# A helical minibinder against a DUF4913 protein

The target is a DUF4913 domain-containing protein from Microbacteriaceae, possibly a single domain of it. The site combines a largely hydrophobic patch of helices with neighbouring loops and a few charged side chains.

Target sequence: MLSEHLPLTDVPVGLAEFVDGVLLARLTTLGKNEVWCASWREHPDAVHRLAAIQDEWQRMIAGEDAELHAFIRDVLDYHLPRLVARHDGGVFASCEFRHIEPARLDSVVQPG

Starting binder, 71 residues: MTIEEVAAEGRRLVREAQRKYGLTEKEVFLILYFIDRGERLASDTPENVAALRKTIRDSLREAIRMAKARQ

Here is the predicted structure of the unmutated complex.
Amino acid sequence: MLSEHLPLTDVPVGLAEFVDGVLLARLTTLGKNEVWCASWREHPDAVHRLAAIQDEWQRMIAGEDAELHAFIRDVLDYHLPRLVARHDGGVFASCEFRHIEPARLDSVVQPG
Amino acid sequence: MTIEEVAAEGRRLVREAQRKYGLTEKEVFLILYFIDRGERLASDTPENVAALRKTIRDSLREAIRMAKARQ
């Protein structure tokens, strides 16, 4: 369980430390078809995916060596493209040049 | 240096650090994963070359720091 609850505007305690100190330390080399948004905290889907990566990363560290390969395939290779892909609907796809507020699903009011 | 040359040097440095400081297999594999990812996906530009070198350096420093703490 990542936290007791994950409001759209809140980031779990410790997630920013993981993202900045563990994940981004390794992702500073992005592919030409990838986008990272410095305002990742303003993307609810990103917050949820990154929290899942953090949780599974901690499990992988604590687990058997064989769990490393499953973590790479099922967590990193699954979520990273869904965060950073420019052309396949990645969470940050619209943020190539600056943060663009993600669209909200609302039954009454149109975003923006 | 090209992205390919930086990645190759990075892999050598990771293996050397593994022998010298006793990095765990998980630490080594994760660093190599991101090196391989950078080499495969990044275009060969001075900016990306510098970024990959920085990533390798920072990842190795962190892993070595942790290995020394275990001693």

Every structure and every effect on binding described here is computed, not measured.

At the start, the binder's second helix lies across the patch, presenting Phe29, Leu30, Tyr33 and Phe34, with Lys26 and Arg37 on either side. Its third helix meets the target around Arg26, Thr28 and Thr29. Each mutant is made from the running best and compared with it, and swaps are always in the binder.

## The hydrophobic patch and its flanks

The first mutant combines Leu30 to Ala, Phe34 to Glu and Ala42 to Pro, and is expected to weaken the complex greatly. Leu30 had rested on the target's Trp57, Met60 and Leu68, and Phe34 on its Arg26, Leu27 and Trp57, while Ala42 only grazed a loop. The mutant cannot be placed reliably, probably because it shrinks one buried side chain and puts a charge on another.

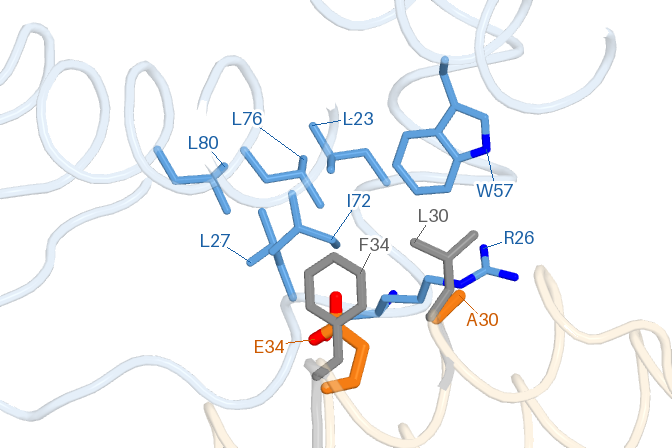
Leu30 to Ala and Phe34 to Glu, laid onto the earlier pose near target Leu27, Trp57 and Ile72, with old side chains gray, new ones orange and target residues blue. The close-ups each come from a single predicted structure, whose polar contacts are dashed; some don't hold up in repeat predictions, and the text doesn't count them.

If Glu25 to Arg, Leu41 to Met and Thr55 to Glu are tested together, they should come out far ahead of the starting design. On the second helix, Arg25 lies against the target's Asp65, removing a like-charge pairing, and Met41 trades a backbone hydrogen bond to target Lys32 for packing on target Glu34. On the third, Glu55 keeps the hydrogen bond to target Thr28 and adds one to its backbone. Any of these could contribute. All three are carried forward in the new running best.

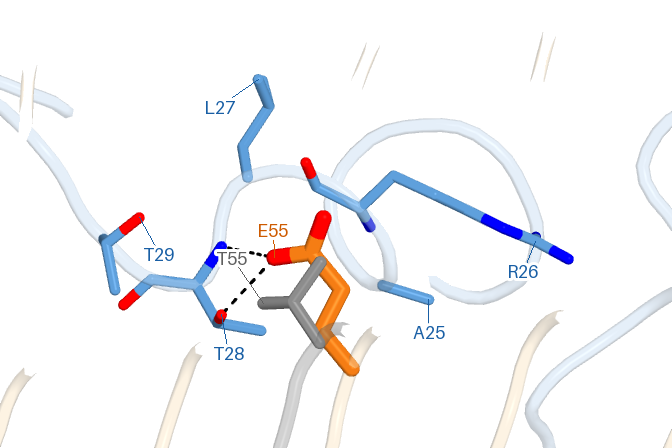
Thr55 to Glu beside target Arg26, Thr28 and Thr29.

With Phe29 to Leu, Ala51 to Met and Glu55 to Lys, the binder is expected to bind much less tightly. Leu29 still touches target Leu68, but Met51 leans on target Thr29 where Ala51 had a backbone hydrogen bond to Thr28. Lys55 gives up its own bonds to Thr28 for the target backbone at Leu24 and Leu27. A positive charge near the target's Arg26 may also be unwelcome.

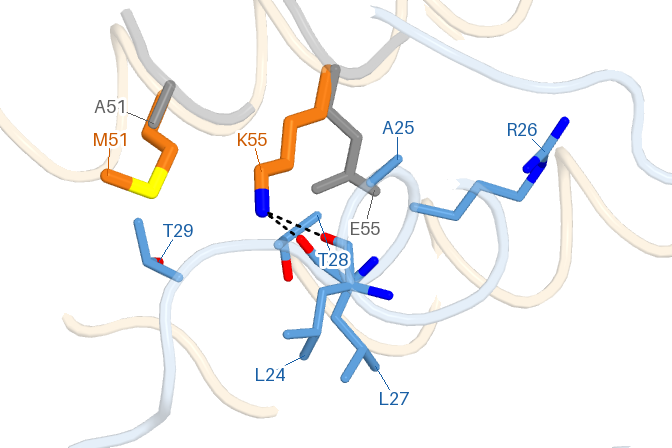
Glu55 to Lys and Ala51 to Met along the target stretch from Leu24 to Thr29.

Predicted affinity after Leu30 to Ser and Asn48 to Tyr is sharply reduced. Leu30 had been in contact with target Leu8, Met60 and Phe71, and Asn48, on the third helix, with target Thr29. No dependable pose emerges. As with alanine, a small side chain at position 30 probably leaves the hydrophobic pocket unfilled.

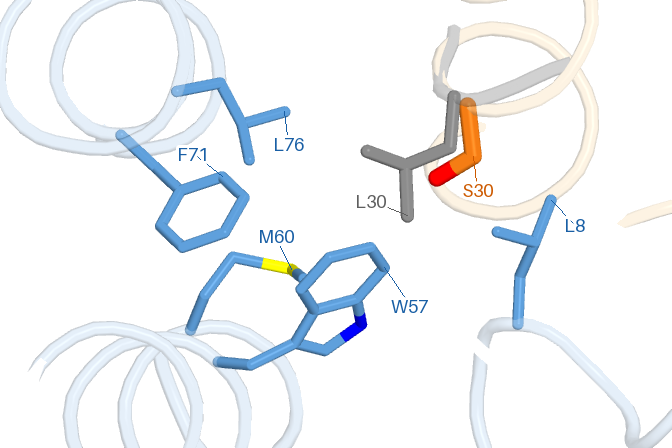
Leu30 to Ser, laid onto the earlier pose near target Leu8, Trp57, Met60 and Phe71.

## The ends of the second helix

In the model, what Lys26 to Arg, Glu27 to Asp and Phe29 to Asn do to binding is weaken it severely. The binder's Arg26 keeps lysine's hydrogen bonds to the target backbone at Met60, Ile61 and Gly63, but no longer lies against Asp65 and Leu68. Asp27 loses an already marginal contact, Asn29 hardly reaches target Leu68, and the whole binder shifts. Keeping the hydrogen bonds appears insufficient when the packing around them goes.

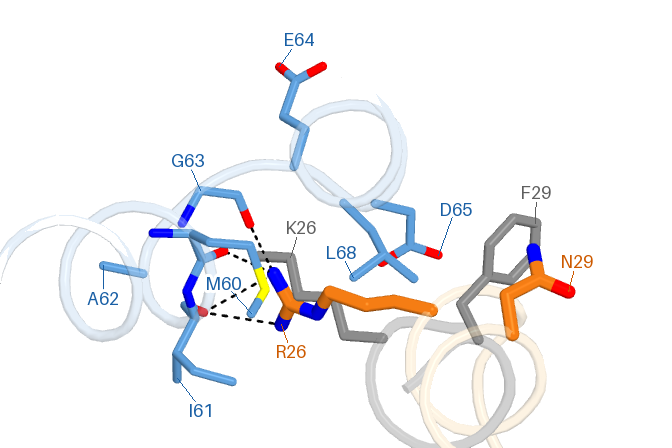
Lys26 to Arg and Phe29 to Asn beside target Met60, Ile61, Gly63, Asp65 and Leu68.

Arg25 to His, Glu27 to Val and Arg65 to Leu are together expected to weaken the complex. His25 still meets the target's Asp65, though it is likely to carry less positive charge. Val27 remains peripheral, and binder position 65 has no lasting contact either way. The binder's Lys26 loses packing on target Ile61 and Leu68, and a new salt bridge from its Glu62 to target Arg26 evidently does not compensate.

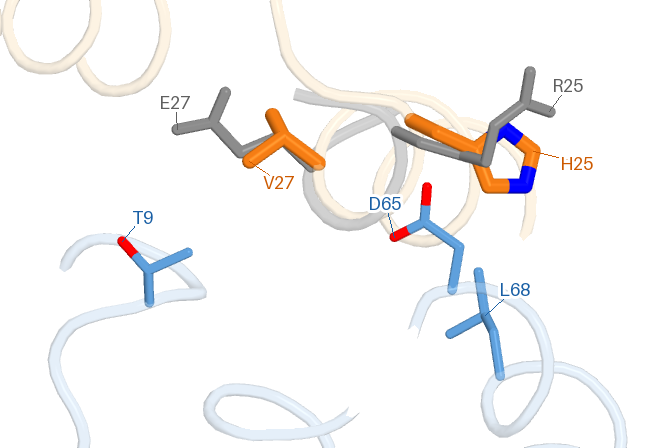
Arg25 to His and Glu27 to Val near target Thr9, Asp65 and Leu68.

If Lys26 to Phe and Met41 to Phe are tested, the mutant should come out far behind the running best. Its position on the target becomes uncertain. Lysine had offered its amine to the exposed backbone around target Met60 to Gly63, which a phenyl ring cannot do. The ring replacing Met41, formerly against target Glu34, may share the blame.

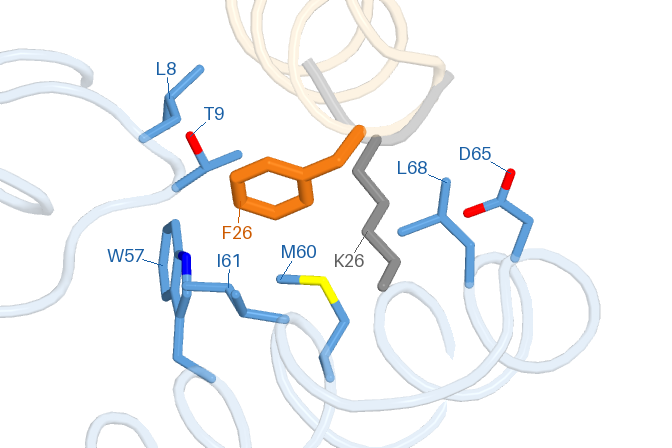
Lys26 to Phe, laid onto the earlier pose near target Met60, Ile61, Asp65 and Leu68.

## The pockets beside Trp57

With Phe34 to Trp and Asp58 to His, the binder is expected to bind far less tightly. Phe34 had nestled among target Leu8, Arg26, Leu27 and Trp57, and Asp58, on the third helix, had touched target His5. The model now finds no convincing arrangement. Tryptophan is also aromatic, so the likelier problem at position 34 is fit, although His58 cannot be ruled out.

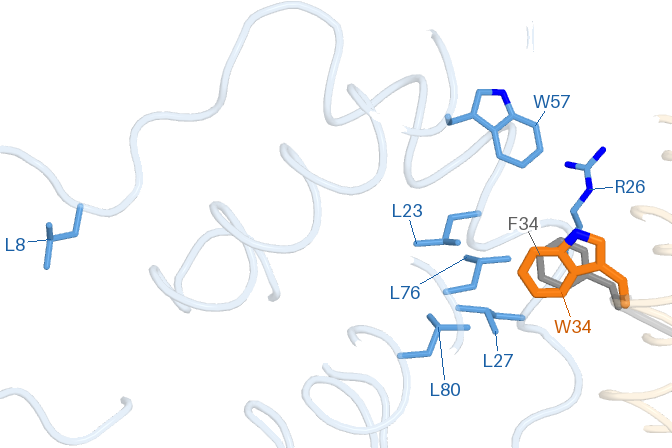
Phe34 to Trp among target Leu8, Arg26, Leu27 and Trp57.

Computed affinity after Leu30 to Met and Leu52 to Phe is essentially unchanged. Met30 keeps leucine's contacts with target Leu8, Met60 and Phe71 and extends to Trp57 and Ile72. Position 52 only brushes the target either way, and a few contacts lapse elsewhere. The pocket seems to accept a flexible hydrophobic side chain of similar size, but the running best keeps Leu30.

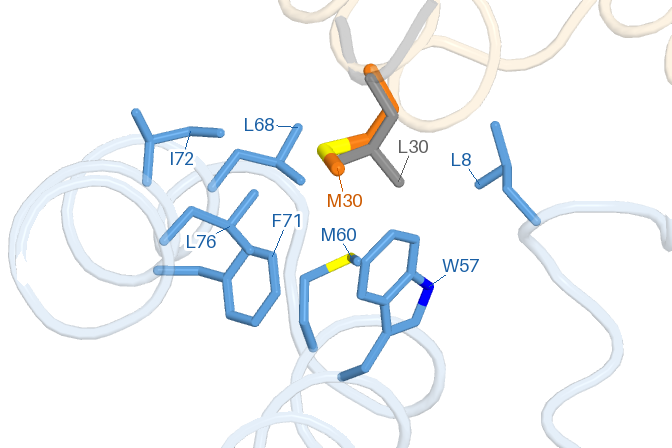
Leu30 to Met among target Leu8, Trp57, Met60, Phe71 and Ile72.

## The loops and the polar rim

The predicted effect of Met41 to Asp, Asp58 to Thr and Glu62 to Ser is to weaken binding. Asp41 makes a backbone hydrogen bond with target Gly31, but brings a negative charge close to the target's Glu34. Thr58 stays on target His5, while the short Ser62 lets go of it. The binder's Ala51 and Glu55 also each lose a hydrogen bond to target Thr28. Repulsion and a looser third helix are both plausible causes.

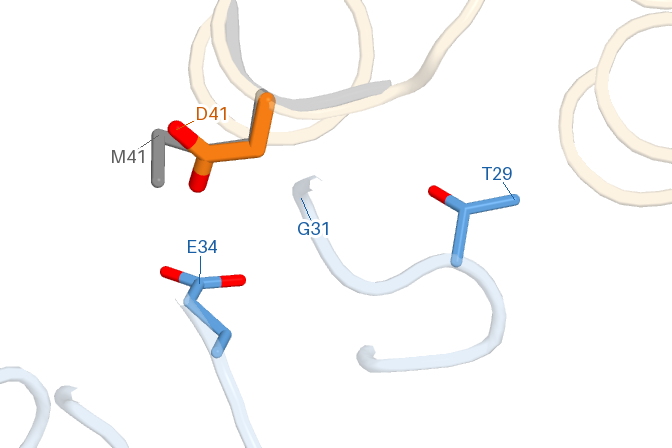
Met41 to Asp near target Thr29, Gly31 and Glu34.

Tyr33 to Trp with Glu55 to Leu is expected to weaken the complex. Trp33 preserves tyrosine's packing on target Ile72 and Leu76 and its hydrogen bond to Asp77, and also reaches Leu80. Leu55 stays against target Arg26 but cannot hydrogen-bond to Thr28, and the binder's Ser59 loses its bond to that arginine. The contacts point more toward position 55, though tryptophan is not tested alone.

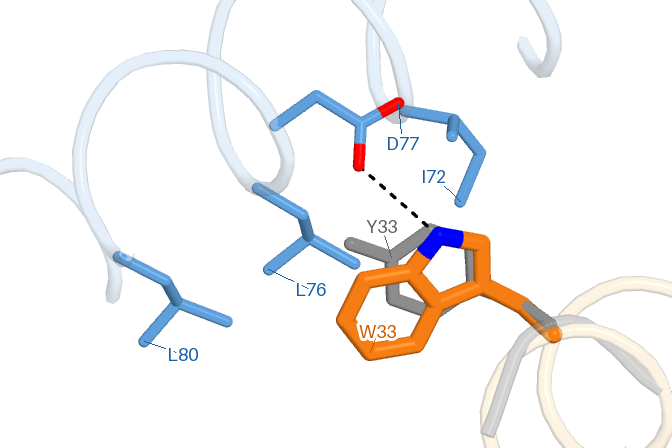
Tyr33 to Trp beside target Ile72, Leu76, Asp77 and Leu80.

If Ile31 to Leu and Glu62 to Leu are tested, they should come out ahead of the running best. Leu31, on the second helix, touches target Leu8 as isoleucine did. Glu62 had met only the target's His5, whereas Leu62 covers His5, Leu6 and Pro7. Burying this largely nonpolar stretch of loop is a reasonable explanation, though Leu31 may contribute. Both swaps join the running best.

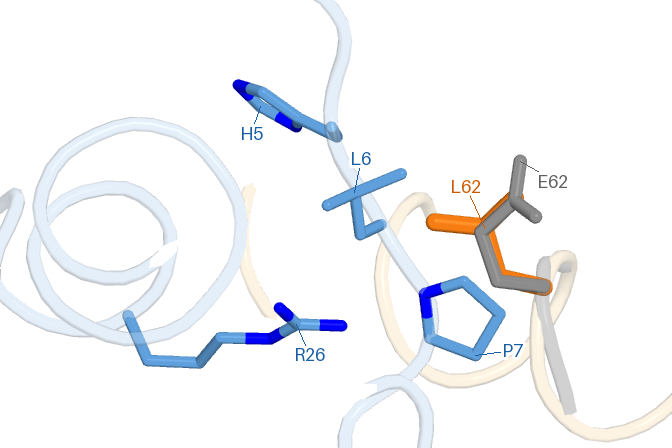
Glu62 to Leu beside target His5, Leu6, Pro7 and Arg26.

## The face of the second helix and its supports

With Tyr33 to Arg and Arg37 to Phe, the binder is expected to bind much less tightly. No pose can be trusted. Tyr33 had covered target Ile72 and Leu76 while bonding to Asp77, and Arg37 had crossed target Leu27 to form a salt bridge with Glu34. Exchanging the places of ring and charge probably mismatches both surfaces.

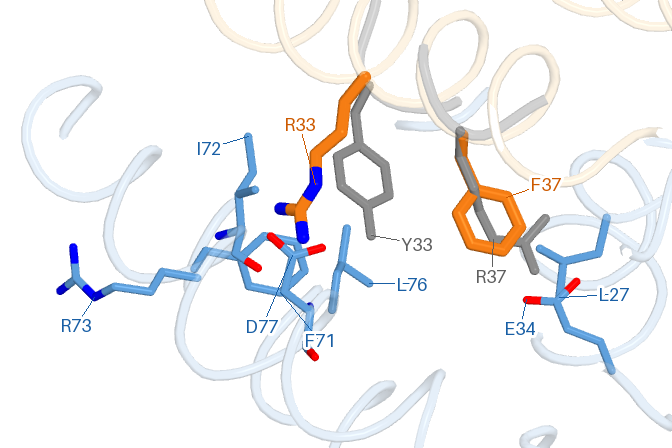
Arg37 to Phe and Tyr33 to Arg, laid onto the earlier pose near target Leu27, Glu34, Ile72 and Leu76.

Modelled affinity after Phe34 to Ile and Met41 to Ala is greatly reduced, and the binder has no settled placement. Isoleucine is hydrophobic, but may be too short and branched to replace the ring between target Leu27 and Trp57. Alanine offers little of methionine's surface to target Gly31 and Glu34. With the glutamate and tryptophan results, this suggests that position 34 is selective for shape as well as polarity.

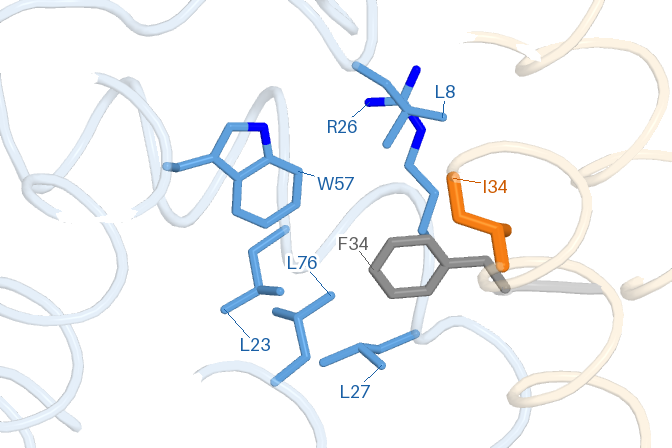
Phe34 to Ile, laid onto the earlier pose near target Leu8, Arg26, Leu27 and Trp57.

What Tyr33 to Arg and Arg37 to His are predicted to do to binding is weaken it drastically. Again the complex is poorly defined. Histidine is more polar than the phenylalanine tried before, but is short and mostly neutral, a poor substitute in the salt bridge to target Glu34. Both mutants also lose the tyrosine ring, so the two positions cannot be separated.

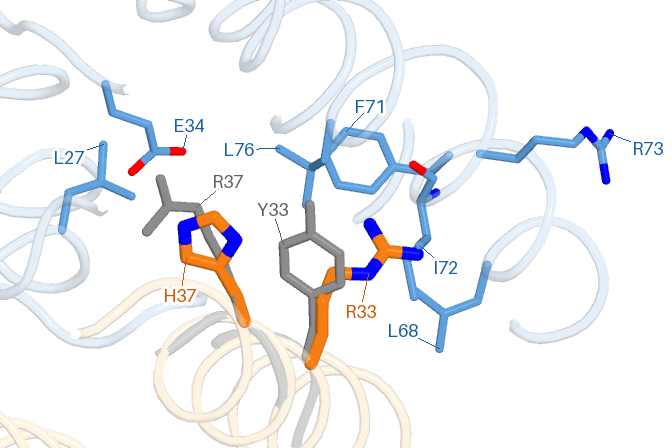
Arg37 to His and Tyr33 to Arg, laid onto the earlier pose near target Leu27, Glu34, Ile72 and Leu76.

Phe29 to Leu with Leu30 to Ile is expected to weaken the complex. Leu29 holds on to target Leu68 but loses His69. Ile30 keeps target Leu8, Trp57 and Met60 and adds Leu68 and Phe71, while the binder's Phe34, Met41 and Glu55 each give up some packing. Broader contact at one position need not mean a better fit overall. Every mutant lacking Phe29 has fallen behind, which hints that its ring matters.

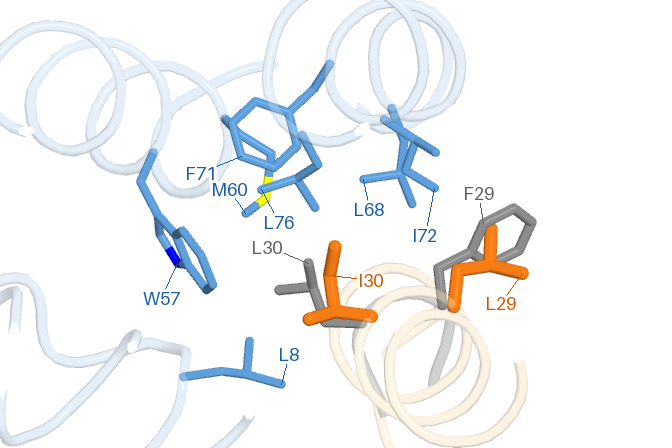
Leu30 to Ile and Phe29 to Leu near target Trp57, Met60, Leu68 and Phe71.

If Lys26 to Arg, Glu55 to Asp and Leu62 to Arg are tested, they should land well behind the running best, by a large margin. The binder no longer docks in a reliable way. Its Lys26 had bonded to the target backbone around Met60, Glu55 to target Thr28, and Leu62 had covered target His5 to Pro7. Arginine may be too bulky for the first site and too polar for the last, while aspartate keeps glutamate's charge with less reach.

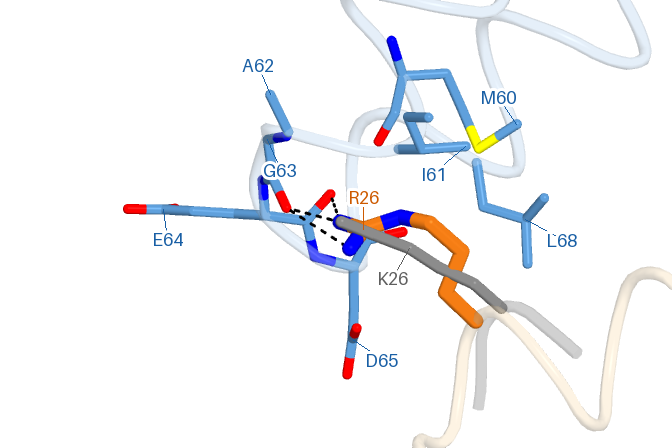
Lys26 to Arg beside target Met60, Ile61, Gly63, Asp65 and Leu68.

With Arg37 to Asn and Ser43 to Asp, the binder is expected to bind far less tightly, and its pose is unresolved. Ser43, in a loop, had only skimmed target Lys32, whereas Arg37 supplied packing on target Leu27 and the salt bridge to Glu34. Tyr33 is intact this time, which strengthens the inference that the arginine matters in itself.

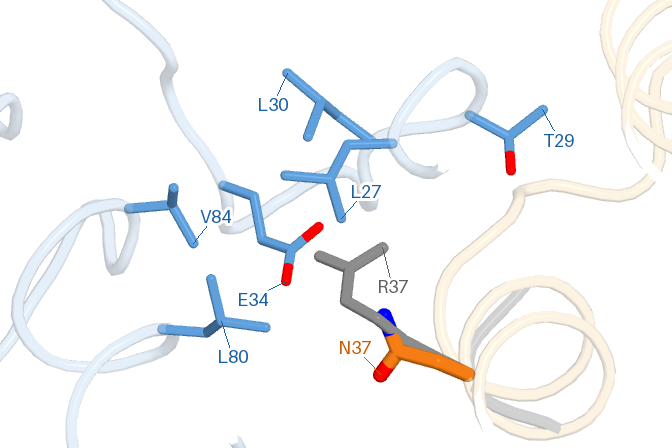
Arg37 to Asn, laid onto the earlier pose near target Leu27, Glu34 and Leu80.

## The interface as a whole

The best design overall carries Glu25 to Arg, Ile31 to Leu, Leu41 to Met, Thr55 to Glu and Glu62 to Leu. It is predicted to bind much better than the start, with a confidently modelled interface.

Final binder: MTIEEVAAEGRRLVREAQRKYGLTRKEVFLLLYFIDRGERMASDTPENVAALRKEIRDSLRLAIRMAKARQ

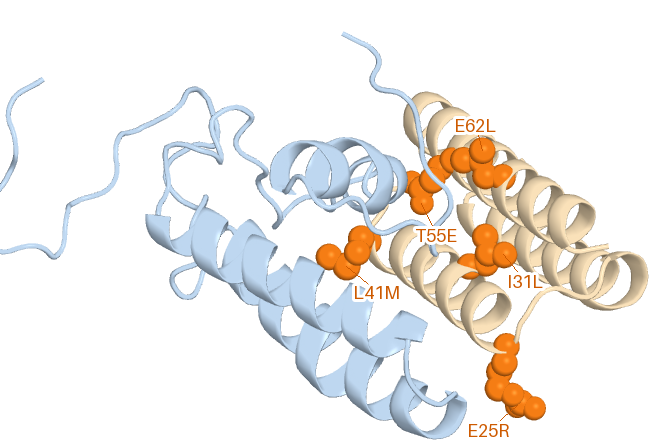
The whole final complex, with the target pale blue, the binder pale orange and side chains that differ from the start as orange spheres.

Every mutant combines swaps, so preferences at single positions are inferences. The predictions favor a hydrophobic core on the binder's second helix: Phe29 against target Leu68 and His69, leucine or methionine at position 30, Tyr33 across target Ile72, Leu76 and Asp77, and Phe34 against target Leu27 and Trp57. They favor flanking it with Lys26 for the target backbone around Met60 and Arg37 for target Glu34.

At the edges, they favor Arg25 beside target Asp65, Met41 by the Gly31 loop, Glu55 for hydrogen bonding to target Thr28, and Leu31 and Leu62 against the target's His5 to Leu8 loop. They disfavor small side chains at binder position 30, changes of size or charge at 34, loss of the rings at 29 and 33, replacement of Lys26 or Arg37, and acids facing the target's Asp65 or Glu34.